The target was UPF0235 protein ENR50_01780, from Bacteria.

Target sequence: MSHSWPREVYTLPALRETALGVLIKVRASPGASRERIAGVHGEALKVAVQAPPEKGKANEAIALAISRSLALRASQVKIHSGESSRDKWFHVEGLSLNEVKERLTGLLQTQP

Starting minibinder sequence: PEYVPVTEEEYDAVEAQVQEVVDENYGGQEDGLKWTFTFTVLKEPIYDKNGNVKEYAYHVDVDLVRKNGLSAAMKIILRRPASEQQ

All structures and binding outcomes here were predicted from modeled interfaces, not measured.

The first step put leucine in place of the binder's Glu20, a helix residue that hydrogen-bonded to target Ser4 and formed a salt bridge with target Arg7. Predicted affinity was about unchanged, and the starting design remained the current lead. Leucine rested against Ser4, suggesting that the two polar links were replaceable.

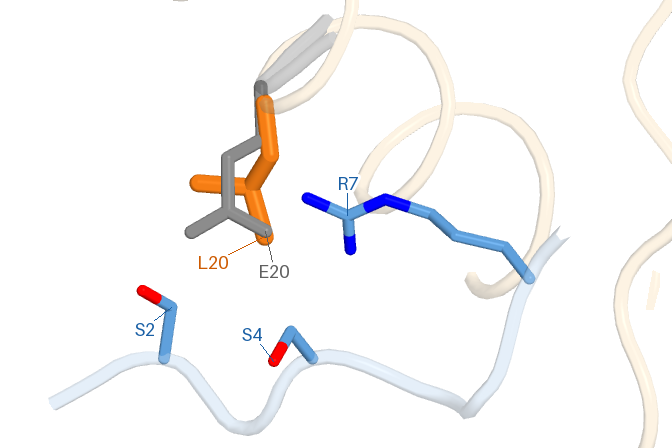
Leucine (orange) in place of Glu20 (gray), with target Ser2, Ser4 and Arg7 (blue). Throughout, dashed lines are the polar contacts of just the one model drawn; a bond that most other predictions lack is treated as absent in the text.

Next came arginine in place of loop residue Asn68 and, on the third strand, isoleucine in place of Ala73 and aspartate in place of Leu78. Asn68 had a backbone hydrogen bond to target Arg16, Ala73 paired with target Leu12 and touched Lys101, and Leu78 lay against target Trp5 and Arg7. The variant came out far behind in the prediction. No reliable binding mode emerged, so contacts could not identify the cause.

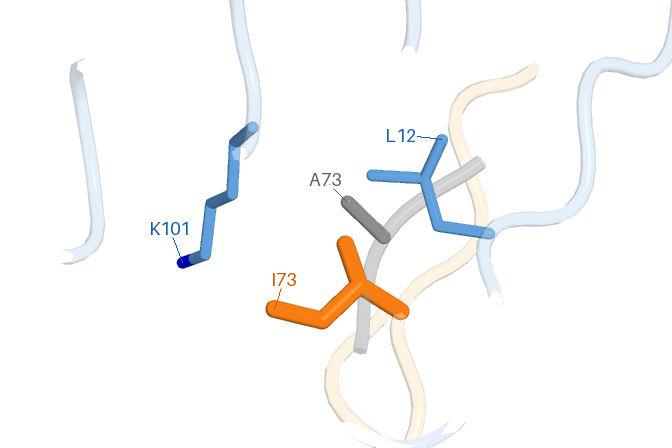
Isoleucine in place of Ala73, with target Leu12 and Lys101.

The helix then received methionine in place of Val14, which touched target Trp5, and glutamate in place of Gln17, which hydrogen-bonded to the target backbone at His3 and Trp5. The pair was expected to enhance affinity and was carried forward. Met14 had no stable partner, whereas Glu17 formed a salt bridge with target Arg7. Charge pairing may have outweighed the lost hydrogen bonds, although neither swap was tested alone.

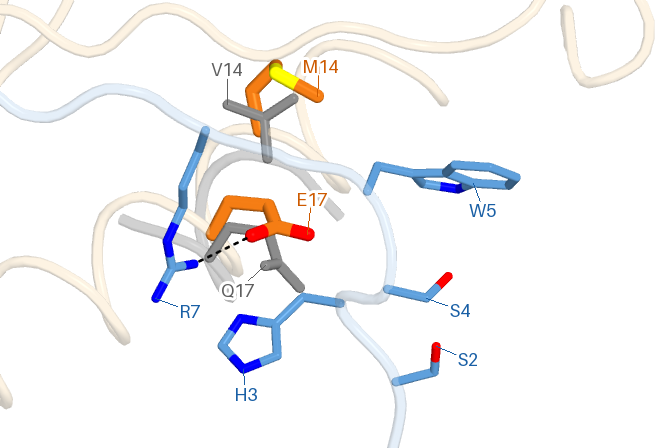
Glutamate in place of Gln17 and methionine in place of Val14, with target Ser2, His3, Ser4, Trp5 and Arg7.

The fourth step combined alanine in place of Val21, a helix residue lying against target Arg7 and Val9, with tyrosine in place of Asn68, beside target Arg16. This was predicted to be severely damaging. The binder could not be placed with confidence; lost nonpolar packing and a crowded loop were both possible causes.

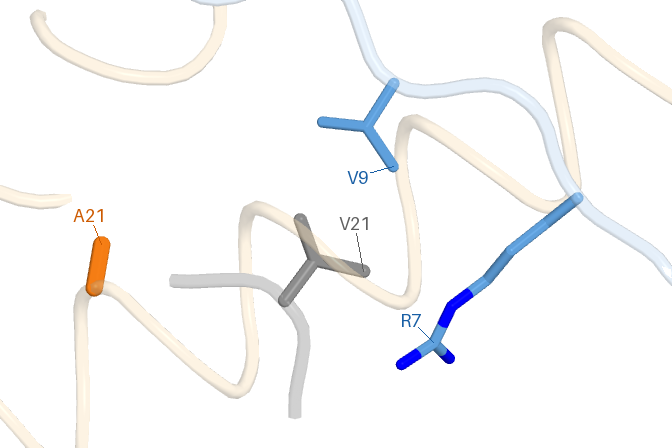
Alanine in place of Val21, overlaid on the earlier pose, with target Arg7 and Val9.

Alanine in place of Glu24, a helical salt-bridge partner of target Arg7, was paired with lysine in place of Glu84, a loop residue touching target Trp5. The prediction was about level with the current lead, and neither swap was kept. Neither new residue held a lasting contact. The binder's Glu17 and Glu20 may have sufficed to engage Arg7.

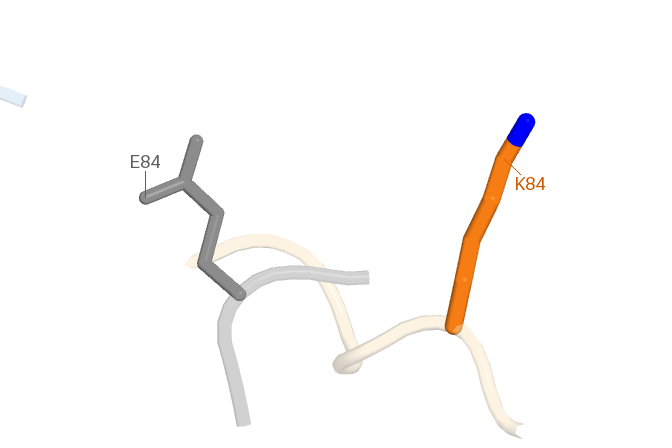
Lysine in place of Glu84, with the earlier binder overlaid on the new pose and no target residue near enough to draw.

The sixth step put methionine in place of Lys75, a third-strand residue that met target Tyr10 through both backbone and side chain. The swap was expected to reduce affinity sharply. Methionine preserved both contacts and also reached target Gln109, so the contacts did not explain the drop. A positive or polar tip may have mattered here.

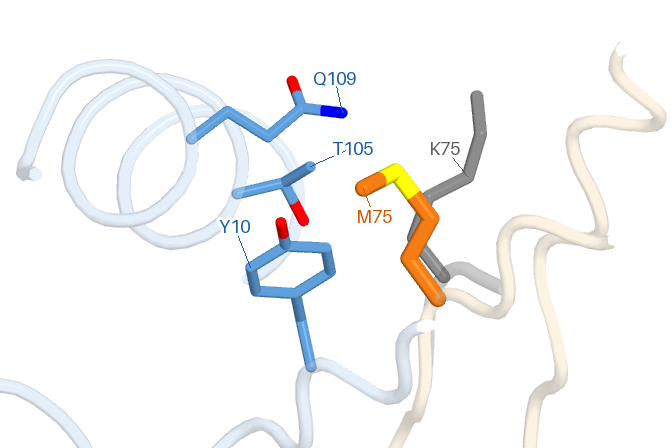
Methionine in place of Lys75, with target Tyr10, Thr105 and Gln109.

Three third-strand swaps followed: isoleucine in place of Leu70, alanine in place of Leu78 and lysine in place of Arg80. On the target, the first had touched Arg16 and Trp89, the second Arg7 and the third Trp5. The set was predicted to be tolerated, without gain, and was not retained. Ile70 shifted to target Ala14, Ala78 met Trp5 and Lys80 disengaged. The binder's Ile76 picked up Arg7, so redistributed packing may have balanced the losses.

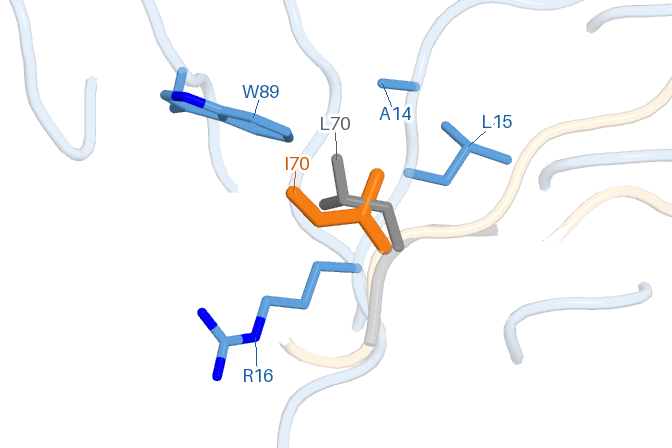
Isoleucine in place of Leu70, with target Ala14, Leu15, Arg16 and Trp89.

The eighth step introduced lysine in place of Glu17, valine in place of Ala72 and valine in place of Ile76. Glu17 had paired with target Arg7; on the third strand, Ala72 grazed target Leu12, Pro13 and Lys101, and Ile76 touched target Val9. In the prediction, the variant fell far behind. Its placement was uncertain, but repulsion between Lys17 and Arg7 was plausible, as was crowding at binder position 72.

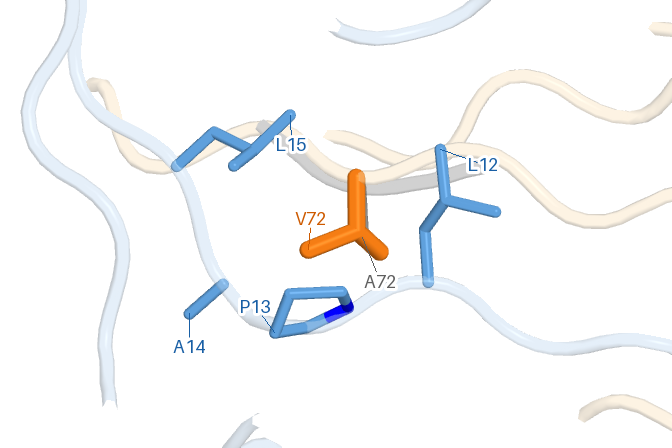
Valine in place of Ala72, overlaid on the earlier pose, with target Leu12, Pro13, Ala14 and Leu15.

Aspartate was then tried alone in place of Asn68, whose backbone bonded to target Arg16. This design came out ahead in the prediction and became the current lead. The hydrogen bond persisted, and the benefit probably came from adding negative charge near the arginine, although no salt bridge appeared.

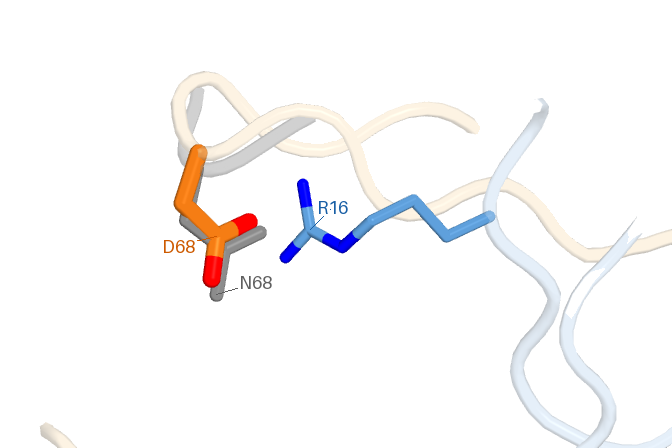
Aspartate in place of Asn68, with target Arg16.

The tenth step put threonine in place of Glu17, aspartate in place of Glu30 and tryptophan in place of Arg79. Glu17 bridged to target Arg7, loop residue Glu30 sat near the like-charged target Asp87, and strand residue Arg79 only brushed target Trp5, Pro6 and Glu8. The combination was predicted to be damaging and was dropped. Trp79 paired with the Pro6 backbone and lay along target residues 6 to 8, while Asp30 had no steady partner and Thr17 scarcely reached Arg7. The added packing may not have repaid the lost salt bridge.

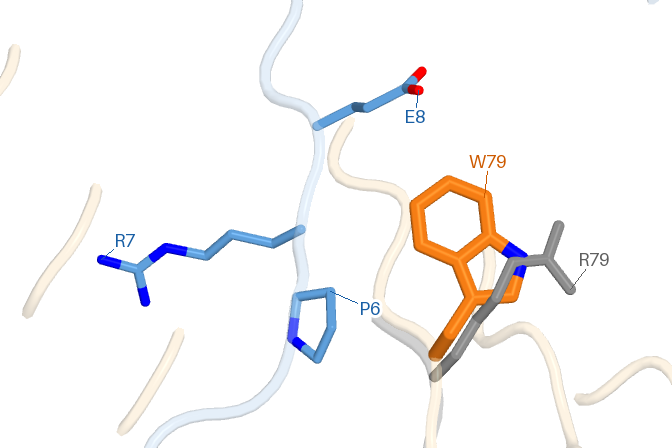
Tryptophan in place of Arg79, with target Pro6, Arg7 and Glu8.

Histidine in place of Asp63, the second strand's salt-bridge partner for target Lys101, came with alanine in place of Asp68 and isoleucine in place of Leu70. Both Asp68 and Leu70 had contacted target Arg16, and Leu70 also target Trp89. Affinity was expected to be greatly reduced. His63 made only a hydrogen bond to Lys101, Ala68 hardly met Arg16, and Ile70 lost Trp89. Since Ile70 had been tolerated in another combination, removal of the two acids seemed the likelier cause.

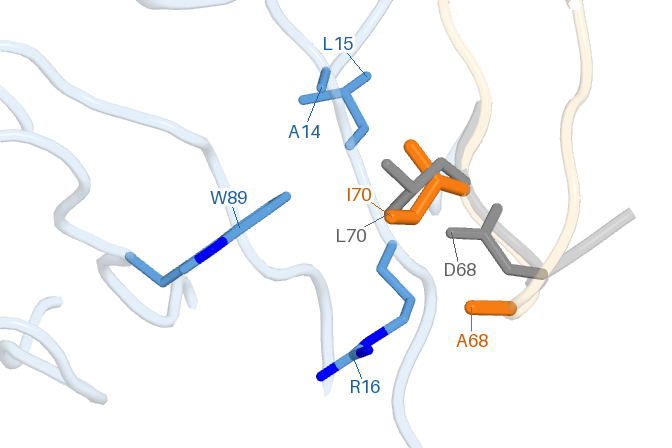
Isoleucine in place of Leu70 and alanine in place of Asp68, with target Ala14, Leu15, Arg16 and Trp89.

The twelfth step brought isoleucine in place of Val21, which touched target Arg7 and Val9; arginine in place of Lys75, at target Tyr10; and glutamine in place of Arg80, at target Met1 and Trp5. Predicted to be advantageous, all three entered the current lead. Ile21 kept both partners and Gln80 kept Trp5. Arg75 held Tyr10 while reaching target Thr105 and hydrogen-bonding to target Gln109, although the binder's Glu20 lost its salt bridge. Arginine's longer, still positive side chain may have helped, but its share was not isolated.

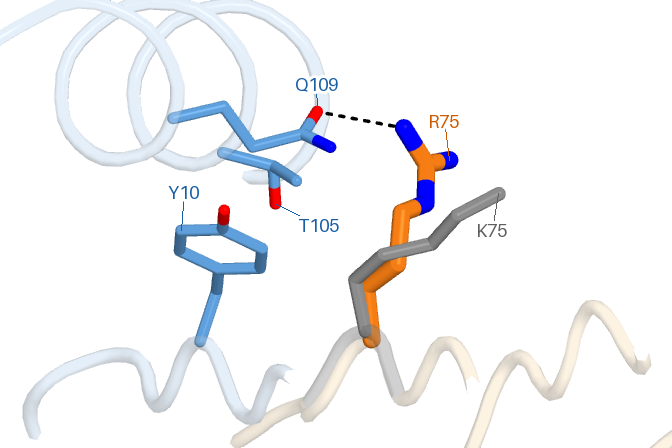
Arginine in place of Lys75, with target Tyr10, Thr105 and Gln109.

Tyrosine was next put in place of Ser71, a strand residue that paired with the backbone of target Leu15 and touched target Leu97. The variant came out behind in the prediction and was set aside. Tyrosine kept those contacts and added packing against Leu15, leaving no evident cause; the ring may have fitted this site poorly.

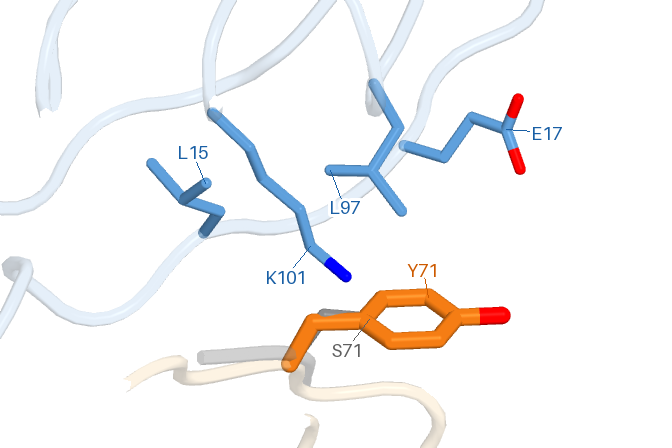
Tyrosine in place of Ser71, with the target's Leu15, Glu17, Leu97 and Lys101.

The third strand then took leucine in place of Ala73, glycine in place of Ile77 and histidine in place of Gln80. Ala73 had met target Leu12 and Lys101, Ile77 the backbone of target Glu8, and Gln80 target Trp5. These swaps were expected to reduce affinity and were not kept. Backbone pairing and the Trp5 contact survived, but Leu73 lost Lys101 and the binder's Arg75 no longer lay against target Tyr10. Leucine's bulk or glycine's flexibility could have disturbed the strand.

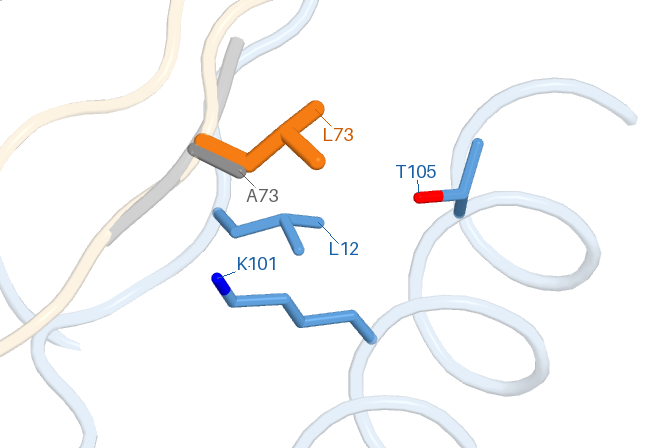
Leucine in place of Ala73, with target Leu12, Lys101 and Thr105.

The fifteenth step put tryptophan in place of Ile76, which rested on target Val9. The prediction placed it far behind the current lead. Tryptophan still touched Val9, but in the binder's helix Asn25 lost target Thr11, and Tyr26 lost target Glu43 and its hydrogen bond to target Leu12. The large ring may have displaced the helix.

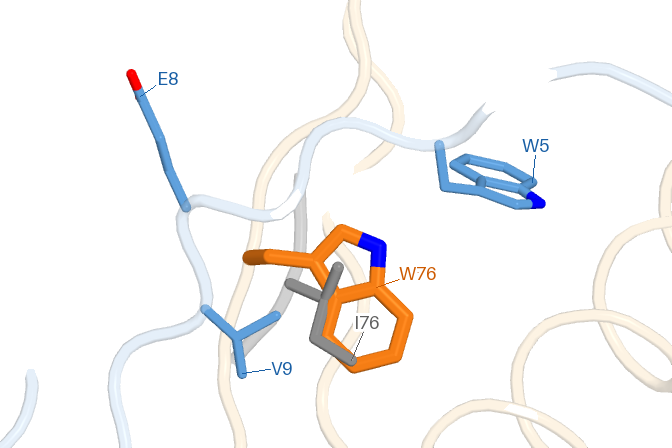
Tryptophan in place of Ile76, with target Trp5, Glu8 and Val9.

Valine in place of Ile76 changed the same contact with target Val9. It was predicted to be roughly neutral, and isoleucine stayed. Valine maintained the packing, suggesting that either compact branched residue fitted and that this swap alone was unlikely to explain the eighth step.

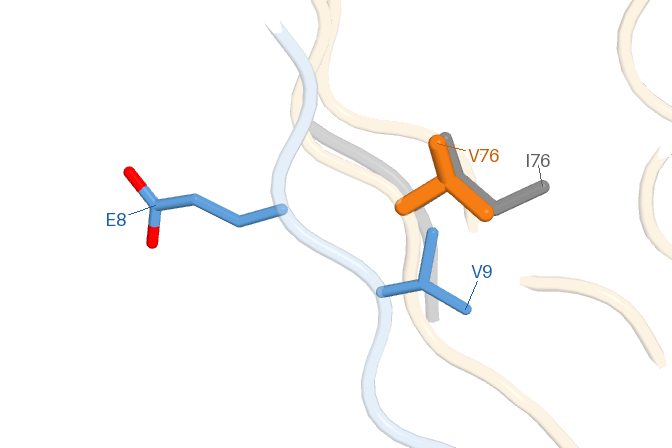
Valine in place of Ile76, with target Glu8 and Val9.

The seventeenth step combined glutamine in place of Glu24, lysine in place of Asp68 and glutamate in place of strand residue Met74. Their target partners had been Arg7, Arg16 and Thr11, respectively. The set was predicted to be highly damaging and was discarded. No dependable complex was obtained, but positive charge beside Arg16 or an acid at a packing position could have been responsible.

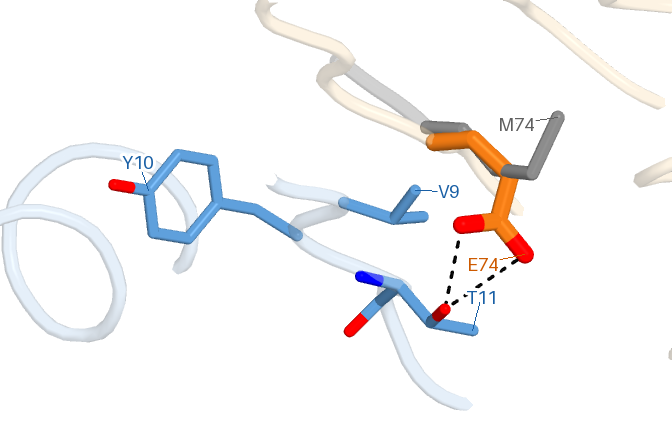
Glutamate in place of Met74, with target Val9, Tyr10 and Thr11.

The best design overall came from the twelfth step and was far ahead of the start in the prediction, with a confidently modeled interface. It carried Met14, Glu17, Ile21, Asp68, Arg75 and Gln80.

Final sequence: PEYVPVTEEEYDAMEAEVQEIVDENYGGQEDGLKWTFTFTVLKEPIYDKNGNVKEYAYHVDVDLVRKDGLSAAMRIILRQPASEQQ

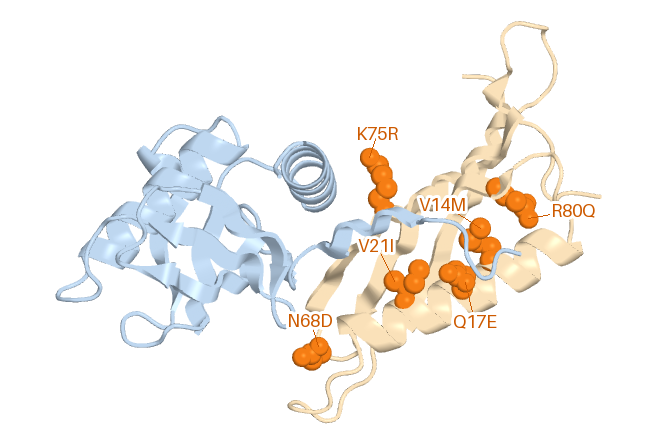
The final complex, with the target pale blue, the binder pale orange and side chains that differ from the start as orange spheres.

The predictions favored a binder strand whose positions 71, 73, 75 and 77 paired with the backbone of target Leu15, Leu12, Tyr10 and Glu8. Along it, they preferred small residues at 71 and probably 73, isoleucine or valine at 76, and a long positive side chain at 75, with nonpolar Leu70 and Met74 retained. Helix position 21 appeared to suit a branched nonpolar residue against target Arg7 and Val9. Acids at binder positions 17, 63 and 68 complemented target Arg7, Lys101 and Arg16, although only the benefit at 68 was isolated, while binder positions 20, 24 and 84 were more forgiving. The predictions disfavored large aromatics at 71 or 76, methionine at 75, and combinations that removed or reversed the negative charge at 17, 63 or 68.